Mutating a minibinder against a DUF3052 domain-containing protein

The target is a DUF3052 domain-containing protein from Chloroflexota.

Target sequence: MGRHLISELITSFGFTVGDSILVIAPPFEYLKKLQLPEWNLHIFTNAHSNGLFDAVHIFALNQLDVMELAPAATAVLKKNGLLWFSFPNKTVNKTKATDLSHLNGWDTLTDSGWSINETNECLDGWSSIRFIECDF

Starting binder: LEEQIRKAEQYLRDYTQYHKENVAAYKKFIATTKDPKERAKAKRHLKDEKRGYKVRKRRAEKKIFNLRRQLRRARA

All structures and outcomes here are computed predictions, not measurements.

Round 1. Computationally, the binder carrying D14E and Y15I binds comparably to the starting design. The longer E14 keeps touching target K96 and adds a hydrogen bond to the A97 backbone. I15 still meets target L61 but, lacking a hydroxyl, loses the hydrogen bonds to N62 and D65. These changes may offset each other, and neither is kept.

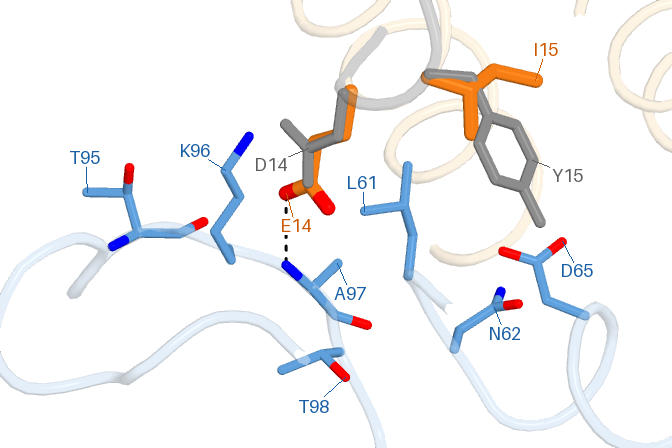
D14E and Y15I near target L61, N62, D65, K96 and A97, with old side chains gray, new ones orange and target residues blue. Throughout, dashed lines are the polar contacts of just the one model drawn; the text counts only contacts that most of the models share.

Round 2. The predicted effect of Y11E and R56H on binding is essentially no change. Y11 lay against target N62 and A97 through D99, whereas E11 touches N62 and L64 and brings a like charge near D99. H56 trades a salt bridge to target D65 for a hydrogen bond. A new bridge from binder K7 to D99 may compensate. The starting design stays.

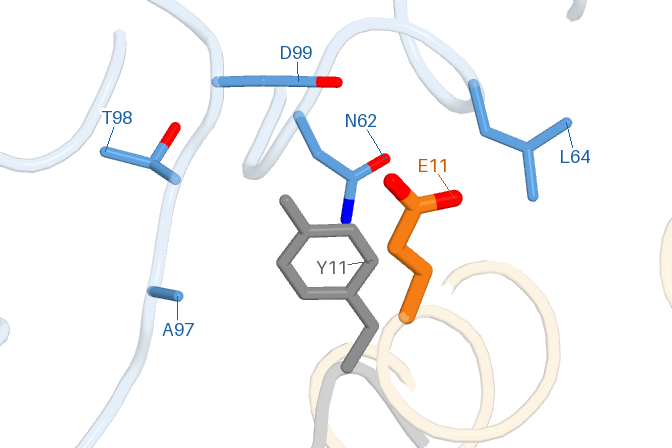
Y11E near target N62, L64 and D99.

Round 3. Introducing N22Y and F29L sharply weakens predicted affinity, and both are dropped. N22 hydrogen-bonded to the backbone of target P26 and F28, and F29 rested against F28. The variant cannot be placed reliably on the target, so it is only a guess that tyrosine is too bulky to replace the small amide.

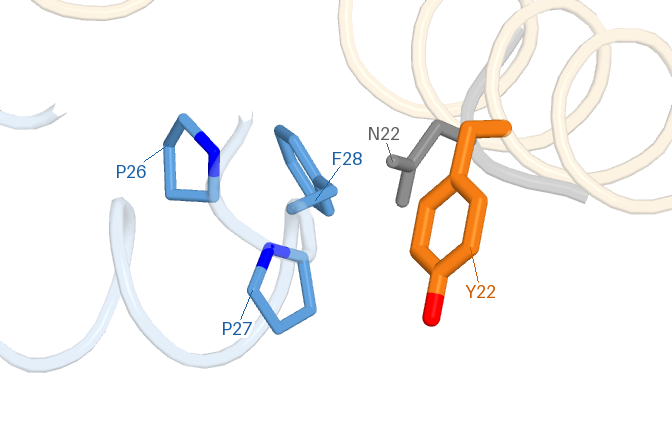
N22Y near target P26, P27 and F28, with the variant laid onto the earlier design's pose.

Round 4. Versus the best design so far, the E49L and R51I variant is predicted to be the weaker binder, and is discarded. E49 only grazed target P26, and L49 grazes target A25 instead. I51 loses the arginine's faint contact with target N46. Such marginal contacts do not explain the loss.

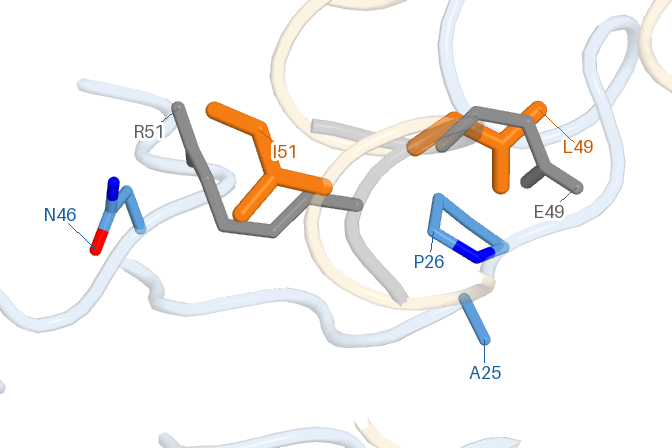
E49L and R51I near target A25, P26 and N46.

Round 5. With A25E and D48F, the modelled binder grips the target far worse. E25 still touches target F28 but sits near the like-charged E29. F48 lies against target N46 without the hydrogen bonds D48 made to T45 and N46. Repulsion and lost polar bonds could both contribute, and neither mutation is kept.

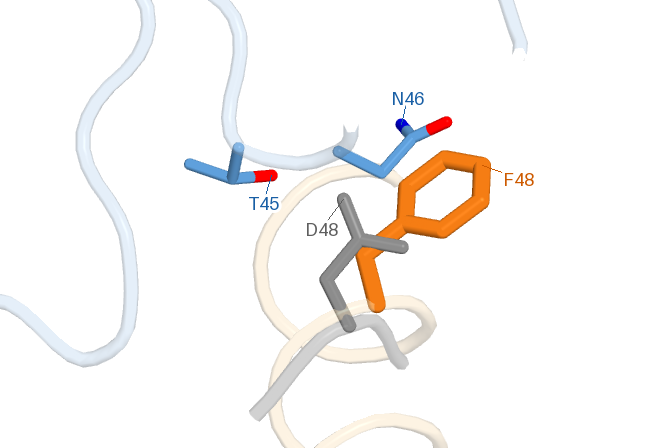
D48F near target T45 and N46.

Round 6. The binder carrying E38S and D48L is computed to bind much less favorably than the best design so far, and is set aside. S38 loses a slight contact with target Q35, and L48 only brushes target T45 and N46. Both hydrophobic replacements of D48 now accompany large losses, suggesting that its hydrogen bonds matter, though neither was tested alone.

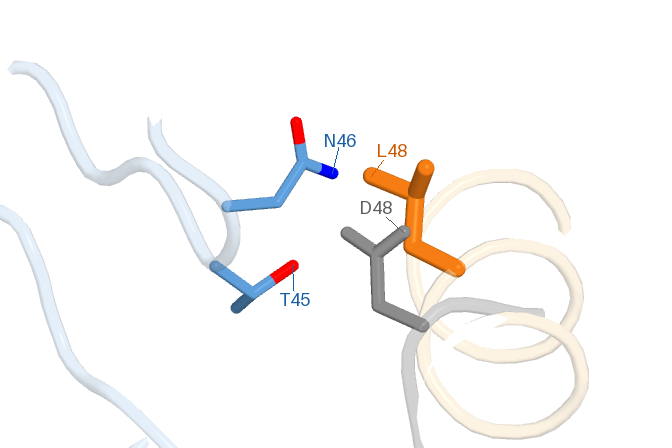
D48L near target T45 and N46.

Round 7. For Q10K and F29L, the binding prediction is a large loss, so neither carries forward. K10 touches target A97 as Q10 did, and L29 still meets target F28, leaving the drop unexplained by contacts. F29L also appeared in round 3, which hints that a ring suits F28 better than leucine does.

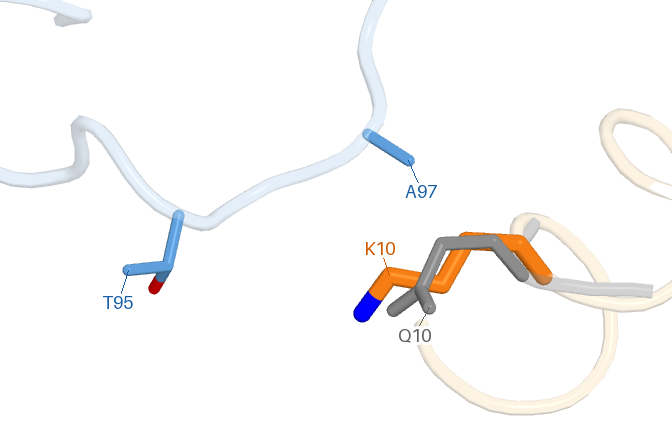
Q10K near target T95 and A97.

Round 8. Mutations Y11W and R51D leave predicted affinity about where it was, and are not kept. W11 only skims target N62 and A97, giving up the tyrosine's closer fit and its hydrogen bond to the D99 backbone. D51 loses a faint contact with target N46. Neither original side chain looks essential.

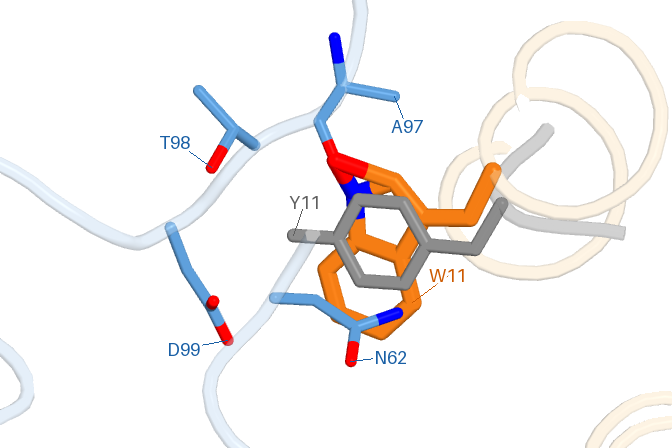
Y11W near target N62, A97, T98 and D99.

Round 9. Against the best design so far, the K41T and H45W variant is predicted to be the stronger binder. H45 touched target L31 and T45, and the larger W45 also reaches F28, Q35 and I43. T41 gives up the lysine's hydrogen bond to target Q35. Tryptophan covering this largely hydrophobic patch is the likelier cause, though it is not tested alone. Both mutations carry forward.

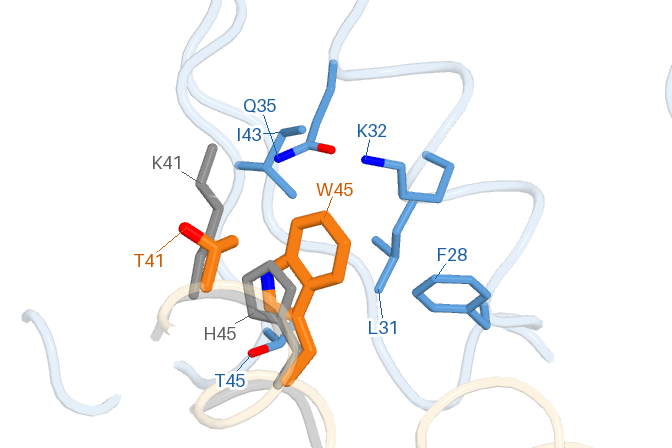
H45W and K41T near target F28, L31, Q35, I43 and T45.

Round 10. With Y18D and E38I, the binder's predicted grip is far worse, and both are dropped. D18 gains a salt bridge to target K96 but loses the tyrosine's contact with W126 and hydrogen bond to the target A25 backbone. I38 forfeits the salt bridge that E38 now makes with target K32. The new charge pair apparently cannot repay these losses.

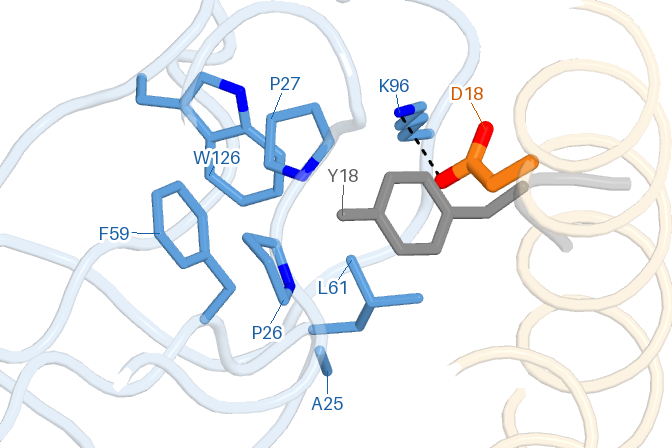
Y18D near target A25, K96 and W126.

Round 11. Computationally, the binder carrying Y11I and A60V binds more favorably than the best design so far, and replaces it. Y11 had come to touch target L61 and N62 and hydrogen-bond to D65, while I11 touches only N62. V60 brushes target L64, where alanine made no lasting contact. Binder Q10 and D14 newly engage target K96, and Y18 regains L61, so the benefit may come from neighbors settling more closely.

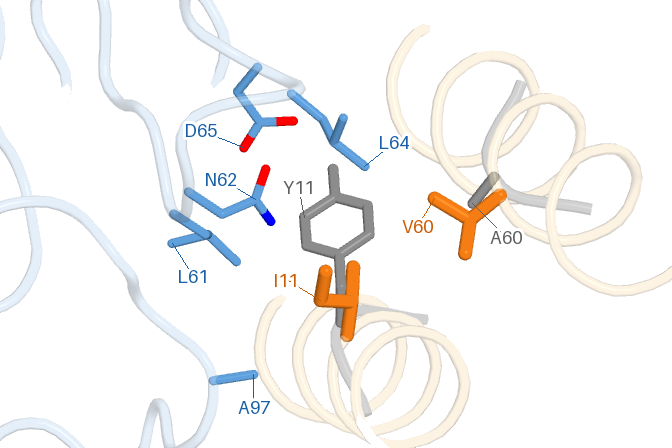
Y11I and A60V near target L61, N62, L64 and D65.

Round 12. The predicted result of D14P and Y18I is a loss in binding, and neither is kept. P14 touches target K96 and A97 without the aspartate's hydrogen bonds to their backbone, and proline may also strain the helix. I18 keeps target L61 and reaches K96 but, like D18, loses W126 and the bond to target A25.

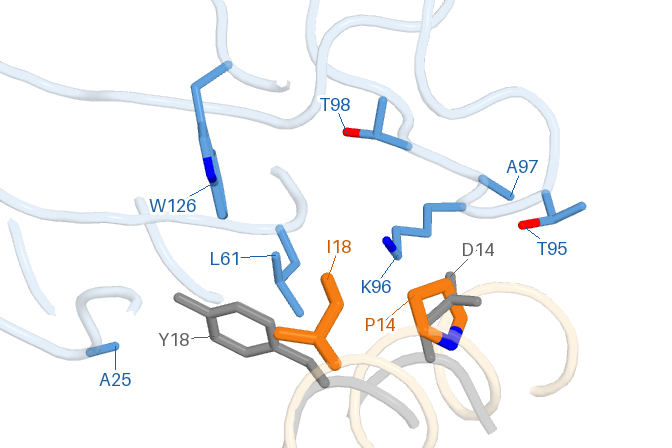
D14P and Y18I near target A25, L61, K96, A97 and W126.

Round 13. Introducing D14Y and Y15R leaves predicted affinity roughly unchanged, so the round 11 design stays. Y14 exchanges hydrogen bonds to the target backbone for contact with L61, P88 and A97. R15 keeps target L61 and replaces hydrogen bonds to N62 and D65 with a salt bridge to D65. Different chemistry seems able to serve this area equally well.

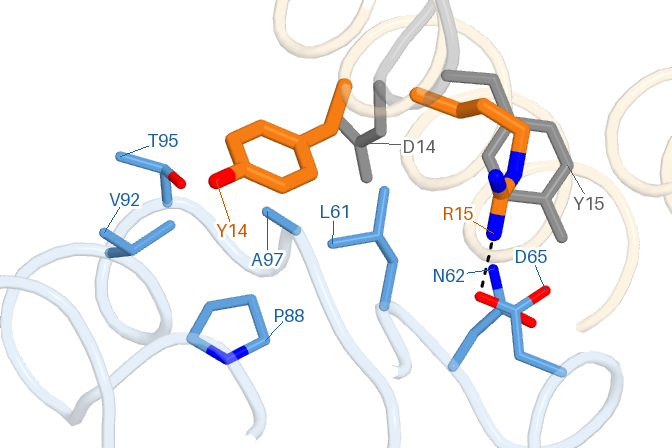
D14Y and Y15R near target L61, N62, D65, P88 and A97.

Round 14. Versus the best design so far, the A25Q and R56F variant is predicted to be a much weaker binder, and is discarded. Q25 touches target F28 as alanine did. R56 by now only skimmed target A25, D65 and E68, whereas F56 presses against D65. A nonpolar ring may suit that acid poorly, and binder Q10 and D14 also lose hold of target K96.

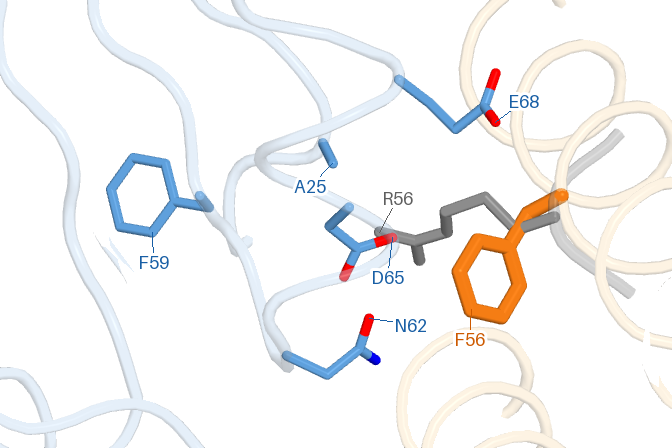
R56F near target A25, D65 and E68.

Round 15. With D14Q and F29K, the modelled binder grips the target worse, and both are dropped. Q14 keeps a hydrogen bond to target A97 and adds others to L61 and N62, but leaves T95 and K96. K29 still meets target F28 but loses K32, whose charge it may repel. Either mutation could be responsible.

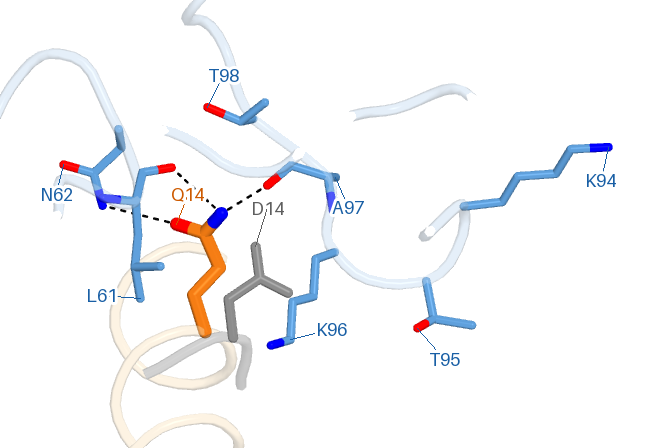
D14Q near target L61, N62, T95, K96 and A97.

Round 16. The binder carrying D14N and E21M is computed to bind less favorably than the best design so far, and is not kept. N14 holds the target A97 backbone but lets go of T95 and K96. M21 loses the glutamate's salt bridge to target K94. Removing negative charge beside this lysine-bearing loop plausibly costs binding.

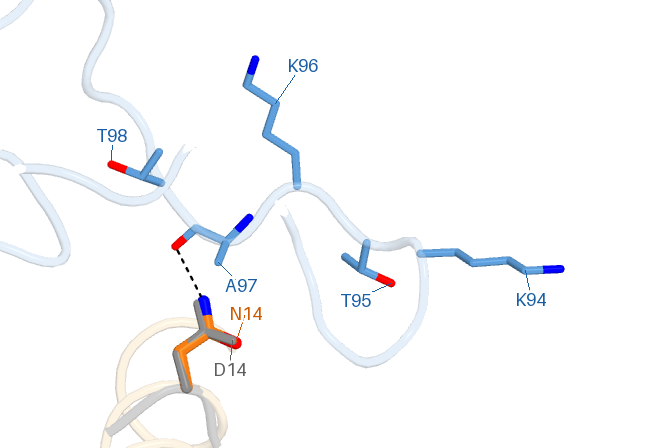
D14N near target K94, T95, K96 and A97.

Round 17. For A25L and R59K, the binding prediction is little change, so neither is adopted. L25 rests on target F28 as alanine did. K59 keeps the arginine's salt bridge to target E68 while losing L64 and D65, suggesting that a positive charge near E68 may suffice.

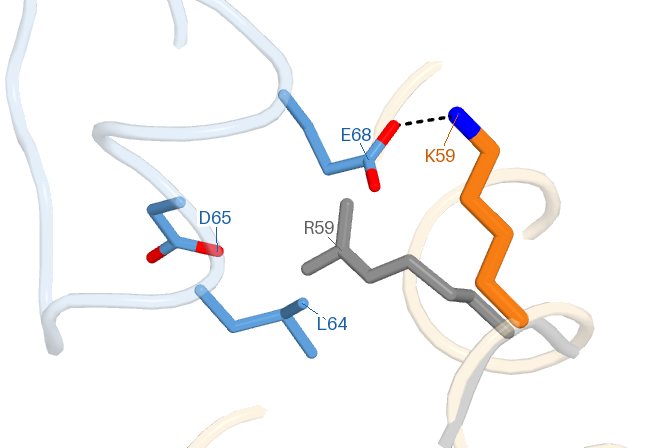
R59K near target L64, D65 and E68.

The best design overall comes from round 11 and carries Y11I, K41T, H45W and A60V. It is predicted to bind far better than the start, with a confidently modelled interface.

Final binder: LEEQIRKAEQILRDYTQYHKENVAAYKKFIATTKDPKERATAKRWLKDEKRGYKVRKRRVEKKIFNLRRQLRRARA

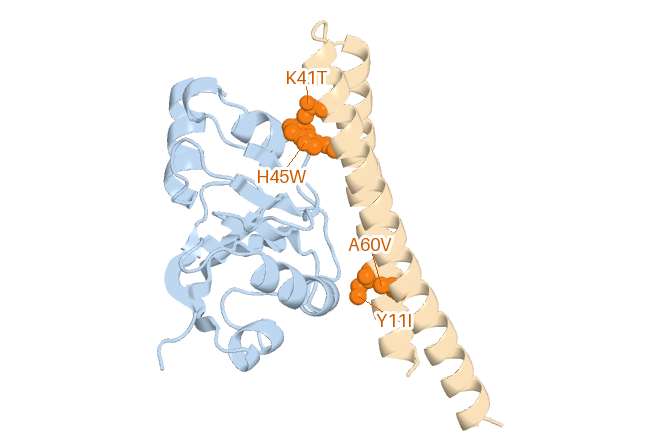
The final complex, with the target pale blue, the binder pale orange and side chains that differ from the start as orange spheres.

Because mutations came in pairs, preferences at single positions remain inferences. The predictions favor hydrophobic cover for target F28 and L31, with tryptophan at binder position 45, aromatic rings at 26 and 29, and alanine or leucine at 25. They also favor keeping binder Y18 against target L61, W126 and the A25 backbone, N22 at the backbone of P26 and F28, and D48 at T45 and N46.

Around the edges, the predictions favor complementary charges: binder E21 for target K94, E38 for K32, and arginine or lysine at 59 for E68. Binder I11 and V60 do well together. Position 15 accepts varied side chains that keep touching target L61, and position 14 tolerates glutamate or tyrosine as well as aspartate.

The changes to avoid, judging by the predicted losses, are hydrophobic replacements of binder D48, removal of the rings at 18 and 29, tyrosine at 22, glutamate or glutamine at 25, phenylalanine at 56, and proline or an amide at 14.